Side-chain swaps in a minibinder against an Enterococcus DUF6932 family protein

Target sequence: MVLNQEFEKRAIAFDANGNYIPGIHQVTMQEFEELFIKNMPQSSTRKRNLDGLRNFFDSDIMNHCQQAITKIWIDGSFCTNKENPNDIDGVIFLDPHPSKLEITNNFLSRFNEWHFLAHEKFYSDLYPIYDVGVITPNIDDYLSIMPREDVHGLIQQFDHDMKYWMGQFSFDRNRNPKGIFEIITDGGVLS

Starting binder, 65 residues: MDRSDRRRLKIIAALIKRLLAVLKKKDSDSDSDSDSKKKVKSLKQFVSFFIYQMLIHELFEEKKR

The predicted pose of the binder on its target:
Amino acid sequence: MVLNQEFEKRAIAFDANGNYIPGIHQVTMQEFEELFIKNMPQSSTRKRNLDGLRNFFDSDIMNHCQQAITKIWIDGSFCTNKENPNDIDGVIFLDPHPSKLEITNNFLSRFNEWHFLAHEKFYSDLYPIYDVGVITPNIDDYLSIMPREDVHGLIQQFDHDMKYWMGQFSFDRNRNPKGIFEIITDGGVLS
Amino acid sequence: MDRSDRRRLKIIAALIKRLLAVLKKKDSDSDSDSDSKKKVKSLKQFVSFFIYQMLIHELFEEKKR
């Protein structure tokens, strides 16, 4: 009966508007694929979109920054029960640690290039922010190069950036609540 | 005018002020050490962060229209 209860939970997690239940749902790529591809076999776009996301994360530009990627959020119509969503919407979380600044600066300086490529060739509409959650555990590394007040300013700003996307992703265009999917990377890799 | 952009500008201004102070100390001493060079590089990189984040945020707001 445990298997049936878990399956029934997944089957009823979409609301009357087609949205997944509110919250930030941490999943593996395998769990995400089951929810949005294997359970939706009639879709003609979903496999293409997720393969595109995987292929983008395997691209040369993403491989150069992969050690700075901590997690992603996925949202948009792909995370609803819509049969044929056109793309995947997401946010890439980057490690703001001083040791990663050179590679994250390089990645961000090329934003227009890779953002366009990701959308046009890989069906992925992606935006980067810094991961505020990894600052406090390593705070001494930040304090070694700047005063405490400046570190708190970084935390405040990156927390604000995260909350902006949380707000954008937690509601549809009609302000109905919906869920966000979070995938923790393993050394920047989605697999 | 976005209040997040005003906060970013304040942080950028503080980091620039600190960068200038580190550069002024470096010019006035006879001891050029690697700690000062690491601090300058890190401060330059944090300034770049905020500039790029402001540009990316502006692009998203334009696309949402």

The site combined a nonpolar, aromatic-rich surface, including target L101, F111, Y127, Y130, L154 and F158, with polar residues such as D125, D150, Q157 and D161. The binder's second helix lay across it, while the first ran beside target G153, Q157 and H160. All structures and binding verdicts here came from computation, not experiment. Each mutant was built from, and compared with, the best design so far, called the template.

1. R8E/I56T scored below the starting design. Binder R8 had formed a salt bridge with target D161, and I56 had rested against target F111 and P128. Glutamate would put like charges together, and threonine is smaller and more polar than isoleucine. Either could have done the damage, but the mutant had no reliable modelled pose to examine.

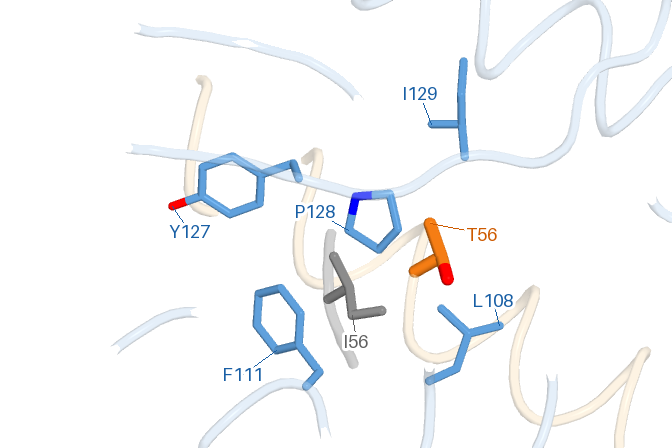
I56T near target F111, Y127 and P128, with the old side chain gray, the new one orange and target residues blue. Dashes in these pictures mark polar contacts in a single prediction; the text counts only contacts that most of the models share.

2. R8N/K63E was predicted to be harmful, and its placement on the target was uncertain. Binder K63 had paired with target D125 and hydrogen-bonded to target H115. The swaps took a positive partner from both D161 and D125 and probably set an acid beside the latter, a plausible reason for the decline.

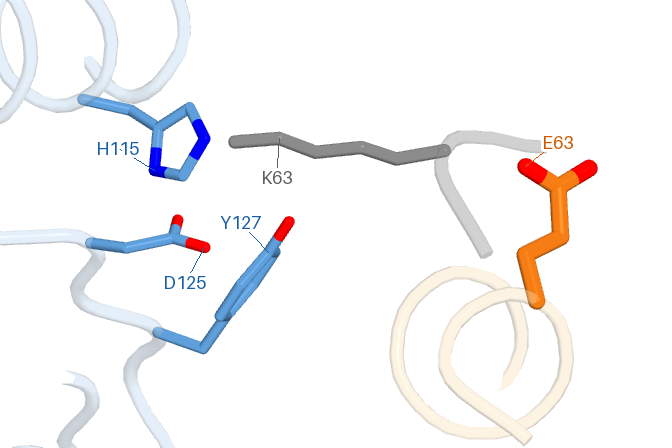
K63E, overlaid on the template's pose, beside target H115, D125 and Y127.

3. V22L/F49Y/Y52F scored above the starting design and became the template. Binder Y49 kept the old ring's contacts with target Y130 and F158, reached I129, and added hydrogen bonds to D161 and the Y130 backbone. Binder F52 stayed on target L108 but left S109 for F111 and P128. Position 22 made no lasting contact. A hydroxyl thus seemed useful where it had polar partners and dispensable among nonpolar ones, although no swap was tested alone.

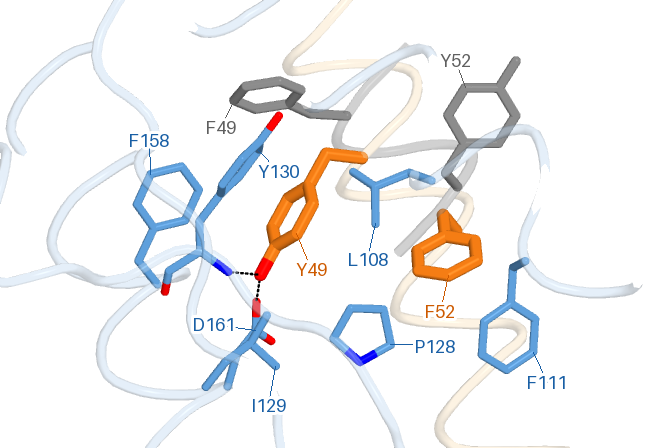
F49Y and Y52F among target L108, F111, P128, Y130, F158 and D161.

4. With S4T/L43Y, predicted binding was much stronger, and both swaps were carried forward. Binder L43 had touched target I145 and M146. Tyrosine kept M146 and reached D150, both lying against it and hydrogen-bonding to it. Position 4 only grazed the target before and after. Elsewhere, binder R18 gained a salt bridge to target E149, while K41 lost one to target E102. The tyrosine, suited to a mixed nonpolar and acidic patch, was the likelier contributor.

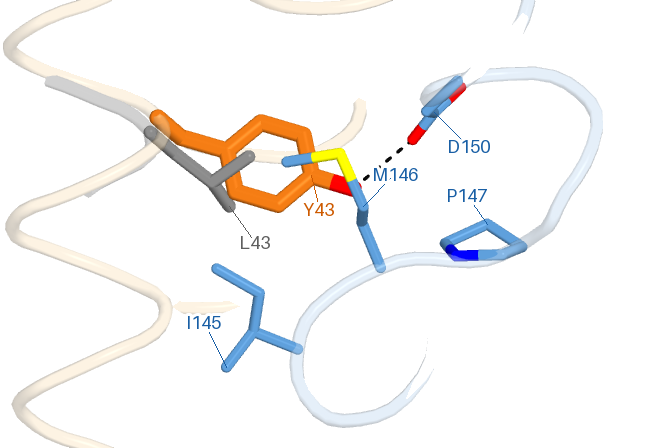
L43Y beside target I145, M146, P147 and D150.

5. Y43L/F60L scored far below the template and could not be placed with confidence. Leucine at 43 had no hydroxyl to offer target D150. Binder F60 had nestled among target Y127, Y164, W165 and Q168, a largely aromatic group that a branched side chain might fit less well than a flat ring.

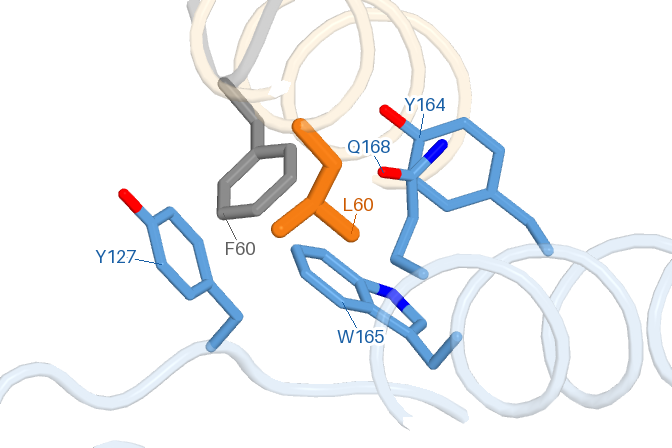
F60L, overlaid on the template's pose, among target Y127, Y164, W165 and Q168.

6. Q53F/F60V was predicted to be very harmful and gave no dependable pose. Binder Q53 had hydrogen-bonded to the backbone of target P128 and lain against D161, a polar role that phenylalanine cannot fill. Valine again removed the ring at 60. Both losses were plausible causes, and their shares remained unknown.

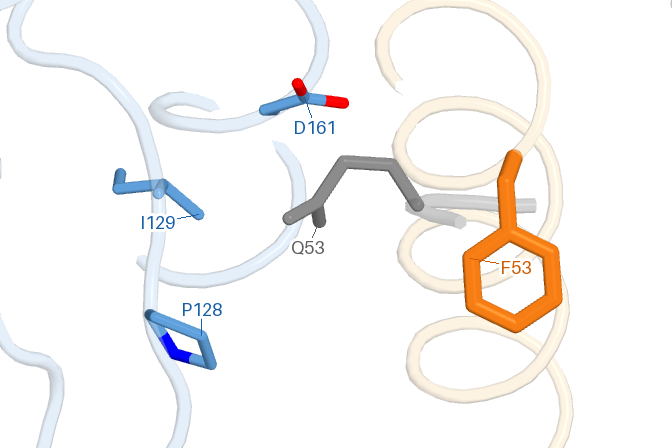
Q53F, overlaid on the template's pose, near target P128, I129 and D161.

7. For I12Q/E61M, predicted binding was much weaker, with the pose unresolved. Binder E61 had hydrogen-bonded to target Y164 and Q168, and methionine is a poor substitute for such an acceptor. Binder I12 had only brushed target Q157, so any cost of glutamine there may have arisen within the binder itself.

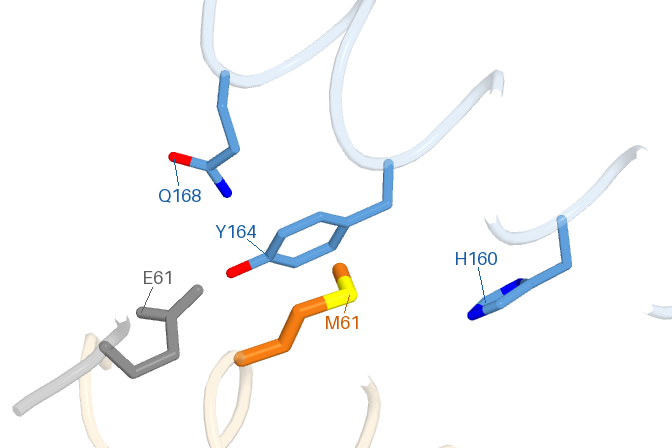
E61M, overlaid on the template's pose, near target H160, Y164 and Q168.

8. K38L/I56L/L59F also scored far below the template, without a trustworthy pose. Binder I56 had sat against target F111 and Y127, whereas K38 and L59 had no persistent contacts in this template. Reshaping 56 or enlarging its neighbor 59 might have crowded the area, but the contacts did not account for so large a drop.

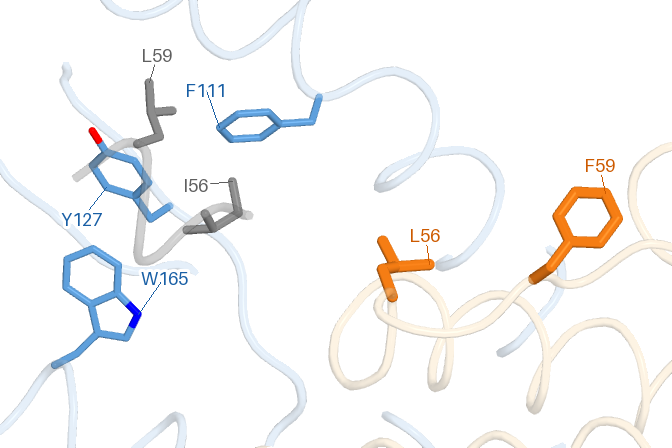
I56L and L59F, overlaid on the template's pose, near target F111, Y127 and W165.

9. F52Y/Q53T was predicted to be harmful. With its hydroxyl restored, binder residue 52 left target F111 and P128 and returned to L108 and S109. The shorter T53 lost glutamine's hydrogen bond to the target P128 backbone and its contact with D161. Both swaps therefore let go of P128, which suggested that this spot favored a nonpolar ring beside a long polar side chain.

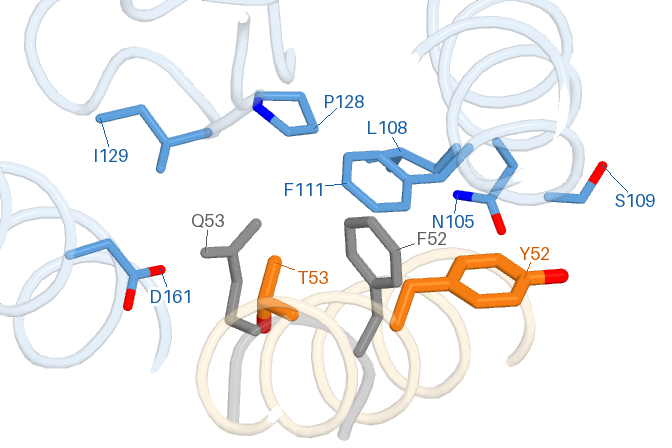
F52Y and Q53T near target L108, S109, F111, P128 and D161.

10. I11L/K64R scored above the template and replaced it. Binder L11 still covered target G153 and Q157, though no longer Q156, and R64 kept lysine's hydrogen bond to target Q168. Binder R8 traded its contact with target H160 for a hydrogen bond to the Q157 backbone. Leucine may have suited the helix better, but these small shifts did not clearly explain the gain.

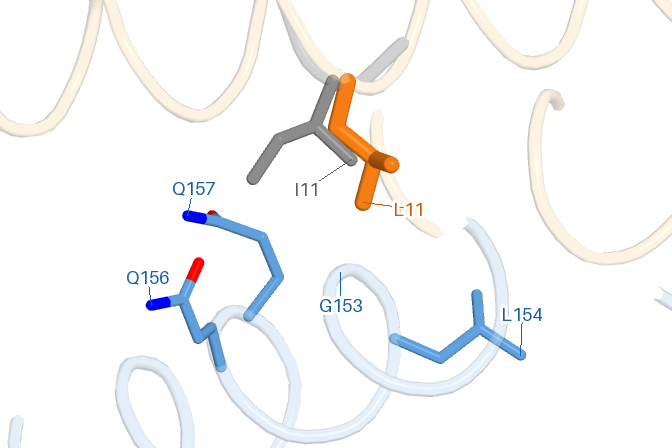
I11L beside target G153, L154, Q156 and Q157.

11. L55M/I56L/L59R was predicted to be harmless but no help, so the template stayed. Binder L56 met target F111 and Y127 just as isoleucine had, and position 55 remained clear of the target. Binder R59 exchanged contact with target F111 for a hydrogen bond to N112, while K63 lost its bond to target H115. Since leucine was tolerated at 56 here, L59F or K38L seemed likelier to have hurt mutant 8, although the templates differed.

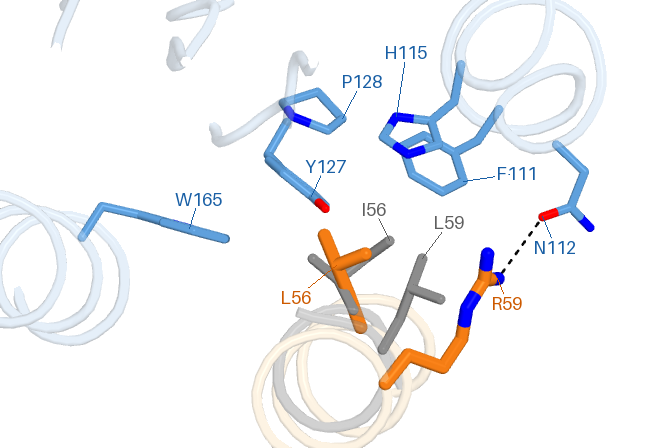
I56L and L59R near target F111, N112, H115 and Y127.

12. T4S/Q45D/F46L made predicted binding much weaker. Binder F46 had spanned target L101, Y130, M146, L154 and F158, but leucine reached only L101 and L154. Binder D45 stayed by target N105 yet lost glutamine's hydrogen bond to Y130. Serine at 4 still touched target H160. Shortening the side chains at 45 and 46 probably left the nonpolar surface underfilled and target Y130 less securely held.

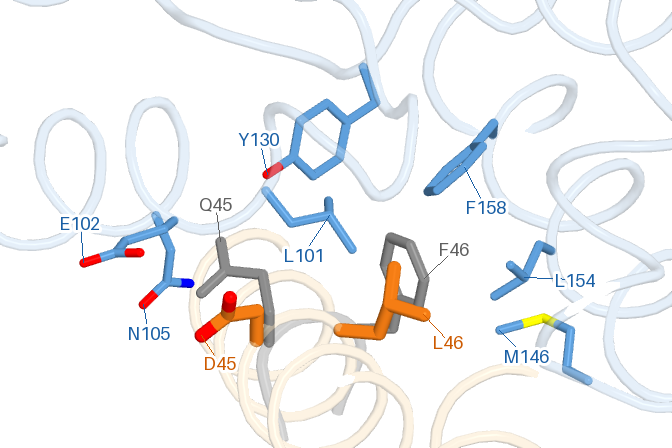
F46L and Q45D among target L101, N105, Y130, M146, L154 and F158.

13. Y43L/I51H scored far below the template, and no convincing pose emerged. Binder I51 had made no regular contact, whereas Y43 had engaged target M146 and D150. This result agreed with mutants 4 and 5 in favoring tyrosine at 43, though histidine might also have disturbed the binder's own packing.

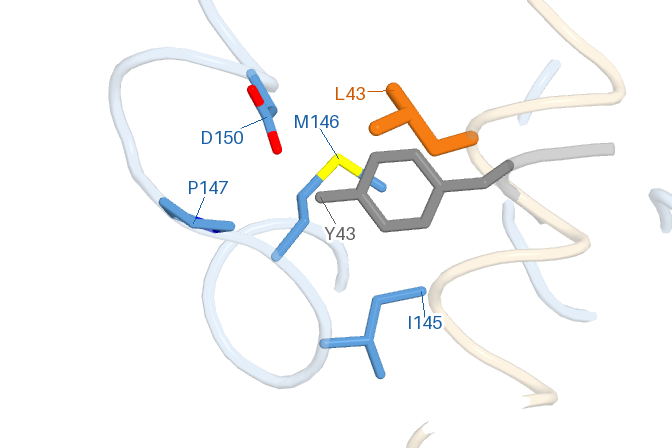
Y43L beside target I145, M146, P147 and D150.

14. S36L/S48G scored about level with the template and was not kept. Neither binder position held a contact with the target before or after, which probably explained why extra bulk at one and a helix-weakening glycine at the other mattered so little.

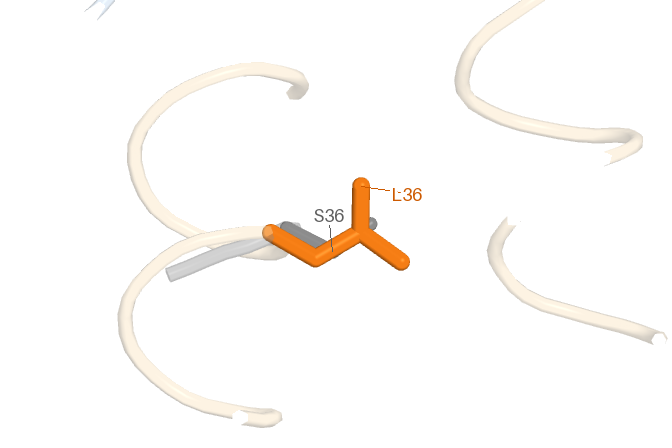
S36L, with no target residue close enough to be drawn.

15. T4S/V40I/Q45D was predicted to be very harmful and left the pose in doubt. Binder V40 had been outside the interface, T4 had touched target H160, and Q45 had bridged target N105 and Y130. Because F46 was intact this time, suspicion fell on the swaps shared with mutant 12. Q45D, which had lost a hydrogen bond there, was the likelier culprit, but it was never separated from T4S.

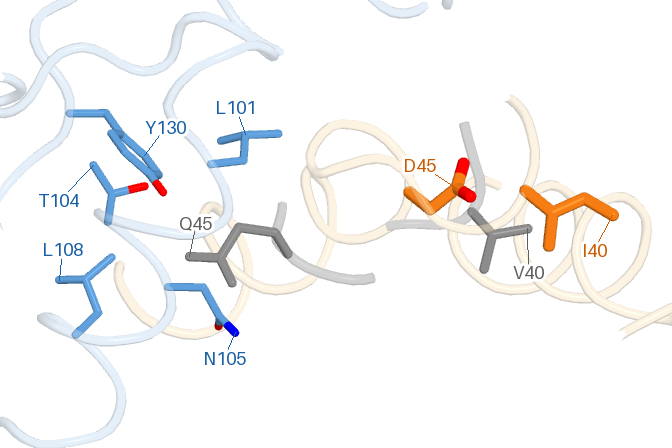
Q45D and V40I, overlaid on the template's pose, with target L101, N105, L108 and Y130.

The best design was mutant 10, which carried S4T/I11L/V22L/L43Y/F49Y/Y52F/K64R. It scored far above the start and had a confidently predicted interface.

Final binder: MDRTDRRRLKLIAALIKRLLALLKKKDSDSDSDSDSKKKVKSYKQFVSYFIFQMLIHELFEEKRR

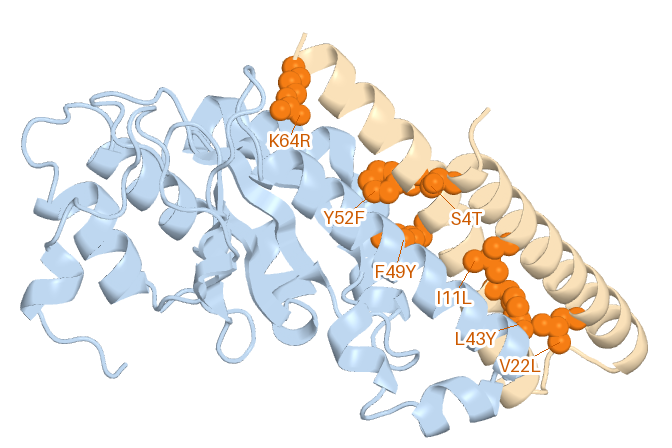
The final complex, with the target pale blue, the binder pale orange and side chains that differ from the start shown as orange spheres.

Against this target, the predictions favored an aromatic face on the binder's second helix. Binder F46 and F50 covered target L154 and F158, F52 met target L108, F111 and P128, and F60 lay against target Y127 and W165. Tyrosine was preferred at 43 and 49, where its hydroxyl could reach target D150, or D161 and the Y130 backbone. Isoleucine or leucine served at 11 and 56.

Around that face, the predictions favored long polar side chains: binder Q45 for target Y130, Q53 for the target P128 backbone and E61 for target Y164, with positive R8, R18 and K63 opposite the target's acids. They argued against losing the rings at 43, 46 and 60, shortening 45 or 53, making 53 or 61 nonpolar, and removing the positive charge at 8 or 63. Because every mutant combined swaps, each of these preferences remained an inference.